# Designing a nanobody against an acyl carrier protein

The target was an acyl carrier protein from Streptomycetaceae.

Target sequence: MTDTDHEALIRLVCQVVRLMAPQQPRAVRPADRLVGDLGFHSLALVEMSFTLEGLFSLDEMAMEDARRIVRVQDIADLVREAIEEGAGQMPSDDDLSDLAERYGTVWEPVS

Starting nanobody, numbered sequentially along the chain: QVQLQESGGGLVQAGGSLRLSCAAAGRTSNIVAMGWFRQAPGKEREFVGTMIWPGGSTYYADSVKGRFIISRDNAKNTVYLQMNSLKPEDTAVYYCAALDRPPGTFLPEYYWGQGTQVTVSS

In silico complex, binder last:
Amino acid sequence: MTDTDHEALIRLVCQVVRLMAPQQPRAVRPADRLVGDLGFHSLALVEMSFTLEGLFSLDEMAMEDARRIVRVQDIADLVREAIEEGAGQMPSDDDLSDLAERYGTVWEPVS
Amino acid sequence: QVQLQESGGGLVQAGGSLRLSCAAAGRTSNIVAMGWFRQAPGKEREFVGTMIWPGGSTYYADSVKGRFIISRDNAKNTVYLQMNSLKPEDTAVYYCAALDRPPGTFLPEYYWGQGTQVTVSS
């Protein structure tokens, strides 16, 4: 995965996490803690885990590493490794639009 | 569609115990988690605890950890909240929630019950 592709993945993950965060933050950074900074409780984490699994087409093995996730960067790292190993893929534009519509907005691609 | 019905709320003295039930009905085969929230007058709804349906792992808010216990019926589709050592600050409407992940979509959906009042008197 190129450095440009990795940076794009991090920005995508930050946008996805922002949509799902219970506190509806204006911005999400890779260093933000899911629980301590963004207010995810355990049910919201389960919701996000299933959403990420579907969005990135993650297989069961990739999801077993999810127990180590503390920060947004950890999500990006897990997804990157899964894609590099052929156990995941970047989401379609349709899936991103569906996600944004669920949270009452329109998906805006990050340039 | 999933319908949730809470029961078991009431008035109890501080230090007492109460057990809430939440029965899920409808298309329940894709429920992946069930949990409890509460809302006191003038406050935002707060997370109490959840059970992950596969495997039965439970997680709790710090404010109730060690006092509240989530369990389920072996027949599935019913979750319980055993509330022990109750305090006046536990007074709230308690809501059951279910997280559903139907096949054919990646987007899970929440369903909520109508709530049951718990009042803990001094």

All structures and binding effects here were computed rather than measured, and the predictions may be mistaken.

## Contacts along the target's helices

Trial 1 changed the binder at V32I, T50E and Y110Q. V32 in CDR1 had rested on target F50, and T50 in CDR2 on target S42 and L43. Y110 in CDR3 had lain against target L43 and E47, hydrogen bonding to the latter. The variant was predicted to bind worse than the starting design, which remained the running best. I32 still met F50, but E50 only grazed S42 and V46, and binder Y59 lost S42. Q110 kept L43 and the hydrogen bond but no longer lay against E47. A charge at position 50 and the loss of the ring at 110 may both have loosened the fit.

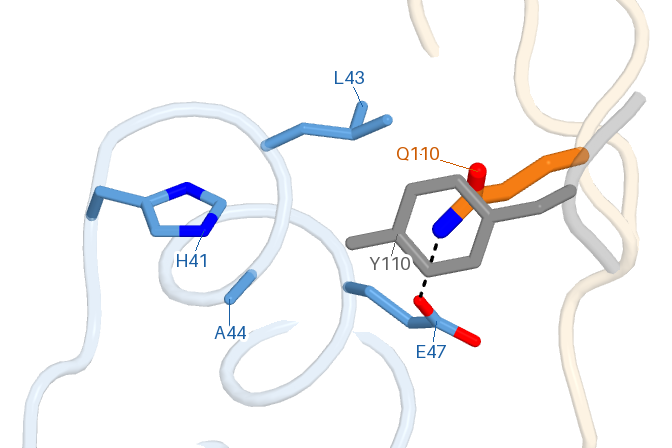
Y110Q beside target H41, L43, A44 and E47, with the old side chain in gray, the new one in orange and target residues in blue. These views use one predicted model apiece and draw its polar contacts as dashes; only those that persist from model to model count as bonds in the text.

Trial 2 made two CDR3 changes, R101E and F106H. R101 had formed a salt bridge with target E53, touched target F50 and hydrogen bonded to its backbone. F106 had spread across target T51, G54, L55, D95 and D98. The pair was predicted to be harmful and was dropped. E101 merely touched F50, H106 reached only G54, and binder P108 lost its backbone hydrogen bond to target R102. Placing an acid near E53 and a smaller, polar ring near L55 were both plausible causes.

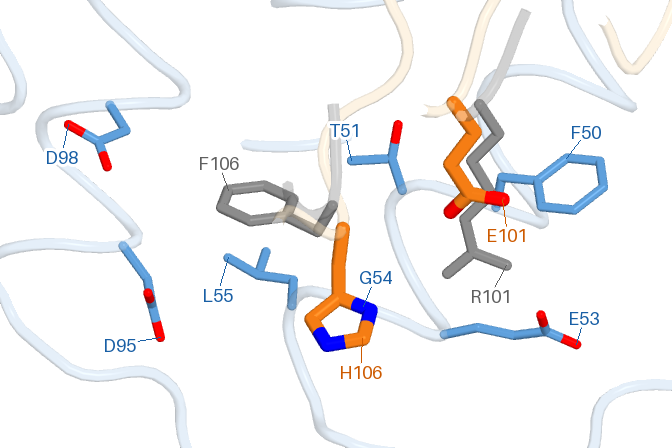
F106H and R101E with target F50, T51, E53, G54, L55, D95 and D98.

Trial 3 combined T50P, at the binder's contact with target S42 and L43, with F106I, at the ring covering target T51 through D98. By the model, this design was far less likely to bind than the running best. P50 made no lasting contact, while I106 kept G54, L55 and D95 but lost T51 and D98. Proline may have disturbed the local backbone, and isoleucine probably could not cover as much surface as a flat ring.

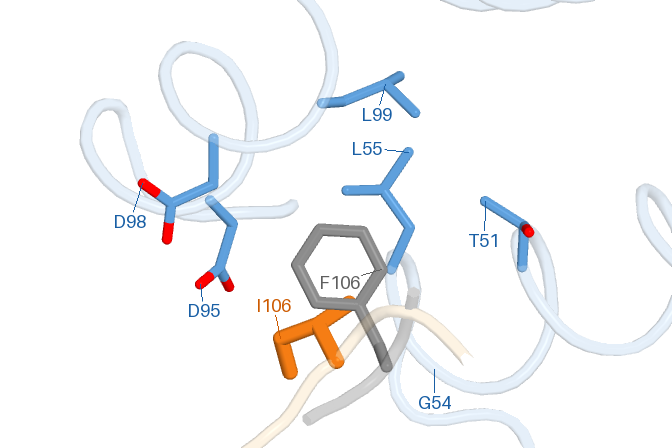
F106I among target T51, G54, L55, D95, D98 and L99.

## The CDR loops and the interface rim

Trial 4 made the single change P108M in CDR3. The proline had touched target E47 and T51, with a backbone hydrogen bond to target R102. The variant was predicted to bind better and became the running best. M108 kept E47 and the hydrogen bond, and exchanged T51 for target F50. A long, flexible, nonpolar side chain probably suited that aromatic surface. The gain came even though binder F106 lost target D98 and binder E109 lost a salt bridge to R102.

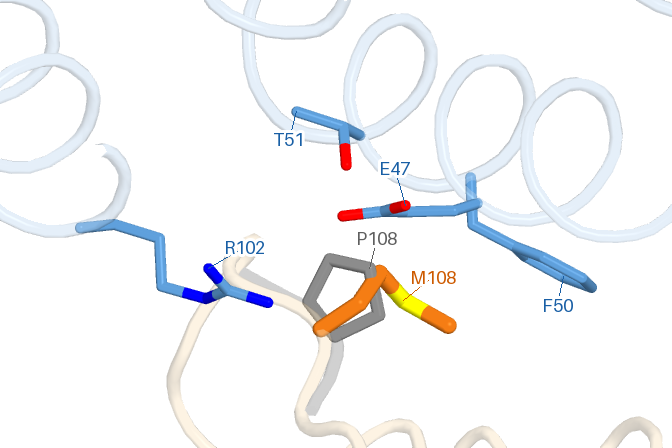
P108M with target E47, F50, T51 and R102.

Trial 5 added M34V in CDR1 and I52V in CDR2. M34 had made no sustained contact with the target, whereas I52 had leaned on target V46. Together the changes were predicted to be helpful, and both were carried forward. V34 stayed out of contact and V52 only brushed V46. Binder T50, however, now hydrogen bonded to target S42 and the backbone of target L43. The smaller side chains may have let the threonine settle into place, though neither could be credited alone.

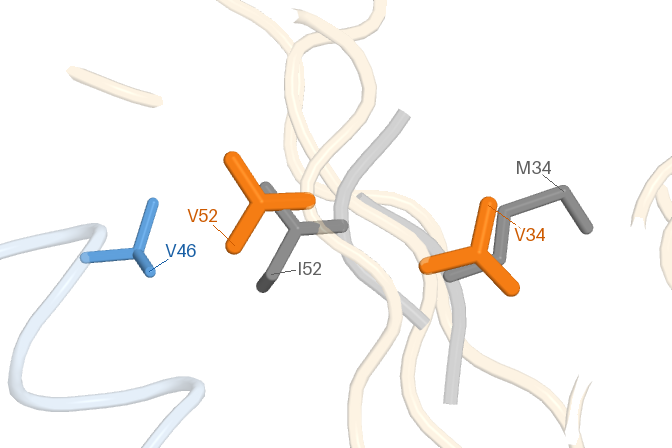
I52V and M34V, with target V46.

Trial 6 tried Y59L and M108F. Binder Y59 in CDR2 had touched target S42, and M108 had lain against target E47 and F50. The result was predicted to bind much worse and was discarded. No reliable arrangement of the complex emerged, so contacts could not explain the result. A rigid ring might have crowded position 108, but the loss of the tyrosine could equally have mattered.

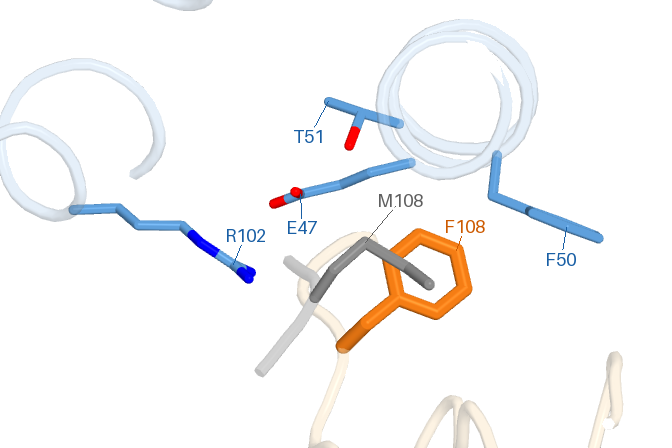
M108F with target E47, F50, T51 and R102.

Trial 7 changed only L107P in CDR3, where leucine had nestled against target D98, L99 and R102. This was predicted to be very harmful, and leucine stayed. P107 touched only R102, and the neighboring binder F106 lost target D95. Proline probably lacked the reach to cover this helical surface and may also have reshaped the loop.

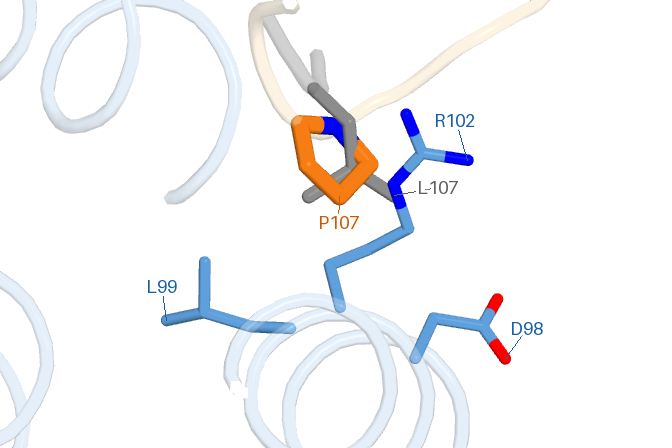
L107P beside target D98, L99 and R102.

Trial 8 introduced W53F and G56D in CDR2 and D100T in CDR3. None of the old residues had been in regular contact with the target. The design was more likely to bind, by the model, and became the running best with all three changes. The new residues also stayed off the target, so direct contacts did not explain the gain. An effect on loop shape was possible.

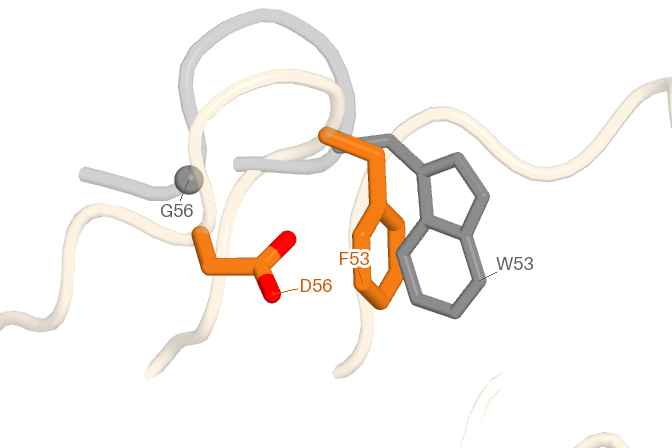
W53F and G56D, with no target residue near enough to be drawn.

## The patches under binder F106 and L107

Trial 9 paired V32L with F106N. Binder V32 had touched target F50, and in the running best F106 covered target T51, G54, L55, D95, D98 and L99. The variant was predicted to bind far worse and was set aside. L32 kept F50, but N106 met only G54, hydrogen bonding to its backbone. Binder T50 lost its hydrogen bonds, although it and framework F47 picked up contacts around target S42. The new polar bond probably could not repay the loss of broad aromatic coverage.

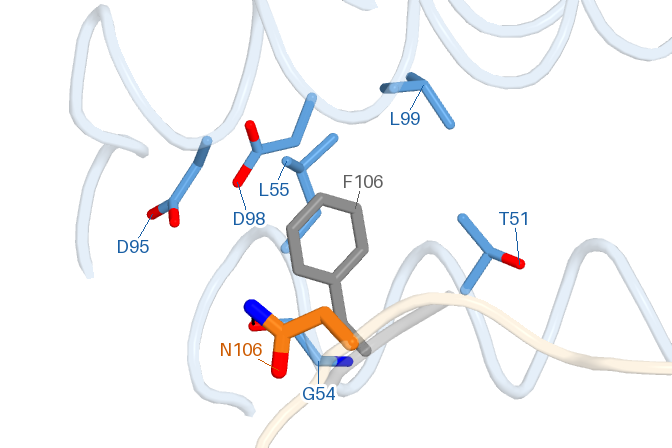
F106N with target T51, G54, L55, D95, D98 and L99.

Trial 10 tested V52M and L107F. Binder V52 had skimmed target V46, and L107 had sat against target D98, L99 and R102. The model made this design much less likely to bind, and neither change was kept. M52 met V46 more fully, F107 added target Y103 to leucine's partners, and binder E109 regained its salt bridge to R102. Binder F106 lost target T51. The extra bulk may have displaced F106, but the contacts gave no clear explanation for so large a decline.

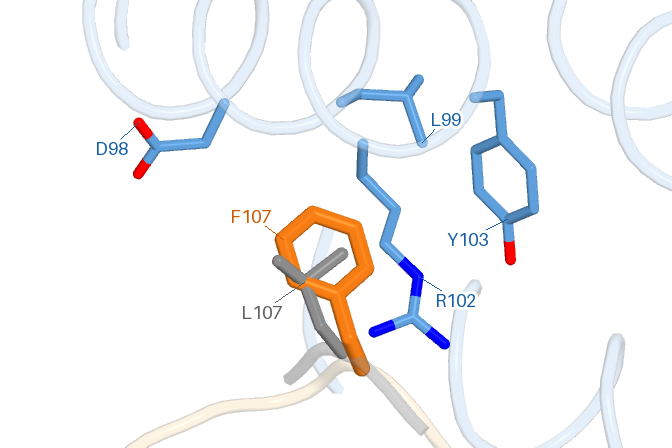
L107F with target D98, L99, R102 and Y103.

Trial 11 made A33M, F106Y and Y110K. A33 in CDR1 had lightly touched target L43 and V46, F106 had covered the patch around target L55, and Y110 had met target L43 and E47. The set was predicted to be strongly harmful and was dropped. M33 pressed against L43 and V46. Y106 lost D98 but hydrogen bonded to the backbone of D95, and K110 formed a salt bridge with E47. Meanwhile, binder T50 lost its hydrogen bonds and its contact with L43. The methionine may have crowded it out, though no change was isolated.

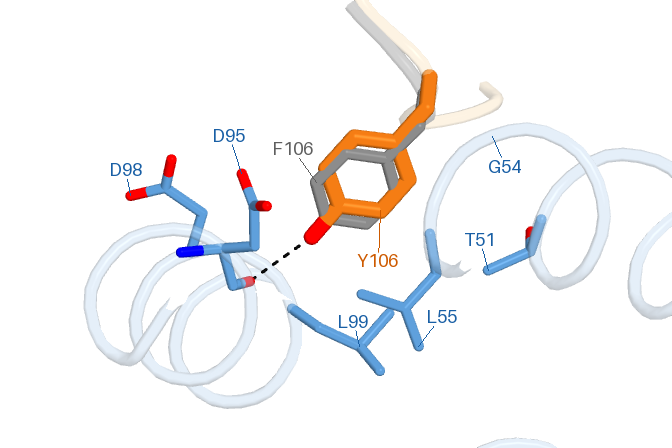
F106Y among target T51, G54, L55, D95, D98 and L99.

Trial 12 combined Y59F, L107Q and Y110I. Binder Y59 had touched target S42, L107 the target's D98, L99 and R102, and Y110 its L43 and E47. This variant was predicted to bind much worse than the running best, which stood. F59 kept S42. Q107 still touched R102 and hydrogen bonded to the backbone of D98, but left L99. I110 only grazed R102, and binder F106 lost target T51. Giving up nonpolar contact with both target leucines, along with the bond to E47, was a likely cause.

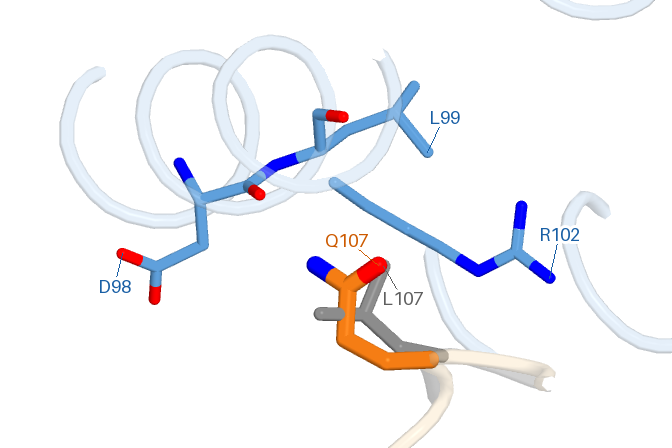
L107Q beside target D98, L99 and R102.

## CDR1 and the surroundings of target L43

Trial 13 tried G35D and F106M. Binder G35 in CDR1 had just reached target L43, while F106 had covered the patch around target L55. By the model, the variant was far less likely to bind, and it was not kept. Its placement on the target was too uncertain for contacts to be read. An acid in glycine's small space near L43 may have been disruptive, as may the removal of the ring at 106.

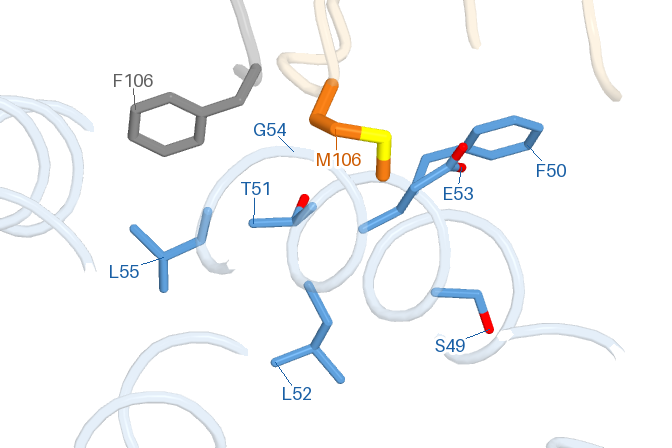
F106M, with the variant laid onto the earlier design's pose, beside target S49 through L55.

Trial 14 changed binder L99Y and L107F, both in CDR3. Binder L99 had touched target L43, V46 and E47, and L107 had touched D98, R102 and the target's own L99. The pair was predicted to be very harmful, and both leucines were retained. Y99 lost V46, while F107 kept leucine's partners. Binder F47 gained L43, but binder T50 lost its hydrogen bonds and F106 lost target L99. The larger rings may have pushed neighboring residues out of position.

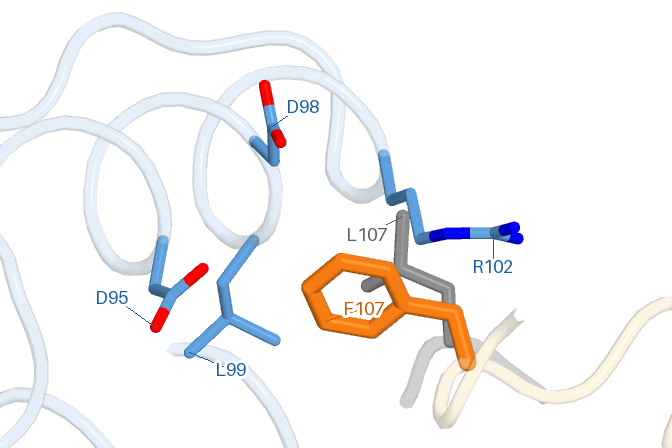
L107F with target D95, D98, L99 and R102.

Trial 15 made V32G, T50S and L107R. Binder V32 had rested on target F50, T50 had hydrogen bonded to target S42 and L43, and L107 had covered target D98, L99 and R102. The design was predicted to bind far worse and was discarded. G32 and S50 hardly reached their former partners. R107 formed a salt bridge with D98 but left L99 and R102. Serine's hydroxyl alone did not preserve the hydrogen bonds, suggesting that threonine's methyl group helped position it, though the other changes clouded that reading.

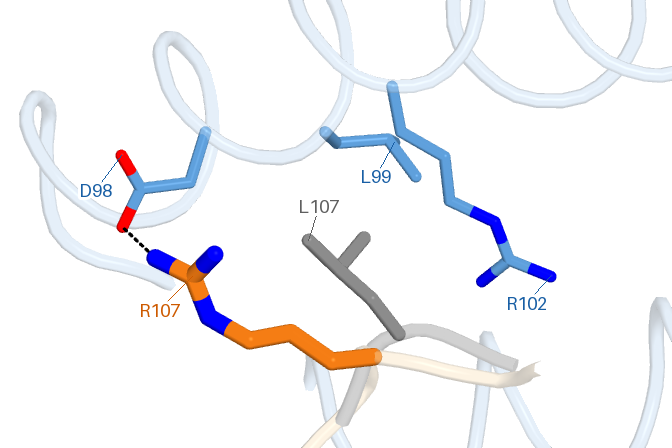
L107R beside target D98, L99 and R102.

Trial 16 made the single change N30D in CDR1, at a residue with no persistent target contact. It was predicted to be harmless, with binding about the same, and the running best kept N30. D30 also stayed clear of the target, which probably explained why the added charge mattered little.

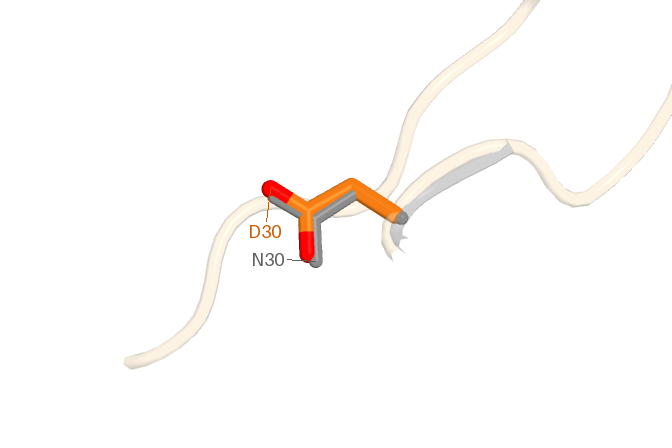
N30D, with no target residue close enough to be drawn.

## What this target wants from a binder

The best design overall came from trial 8 and carried M34V, I52V, W53F, G56D, D100T and P108M. It was predicted to bind far better than the starting nanobody, with a confidently modelled interface.

Final sequence: QVQLQESGGGLVQAGGSLRLSCAAAGRTSNIVAVGWFRQAPGKEREFVGTMVFPGDSTYYADSVKGRFIISRDNAKNTVYLQMNSLKPEDTAVYYCAALTRPPGTFLMEYYWGQGTQVTVSS

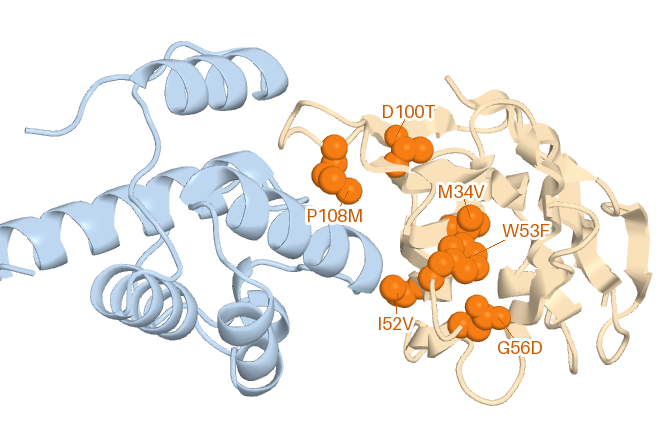
The final complex, with the target in pale blue, the binder in pale orange and side chains that differ from the start as orange spheres.

The predictions favored a largely nonpolar CDR3 surface: phenylalanine at 106 over target T51, G54, L55 and the D95 to L99 stretch, leucine at 107 against target D98, L99 and R102, and flexible methionine at 108 against target E47 and F50. The evidence was most direct at 107 and 108, where single changes were tested. Every replacement of F106 accompanied worse predicted binding, but always alongside other changes.

Around target H41 to E47, the favored design used binder T50 for hydrogen bonds to S42 and the L43 backbone, L99 for nonpolar contact, and Y110 for a ring that could also bond to E47. Binder Y59 and framework F37 and F47 completed this patch. Binder V32 and R101 met target F50, with the arginine's positive charge paired to target E53.

The predictions argued against proline at 107 and, less directly, against aromatic rings at 99, 107 or 108, added bulk at 33, 35 or 52, and acids at 50 or 101. They also discouraged trading nonpolar coverage at 106 or 107 for an isolated hydrogen bond or salt bridge.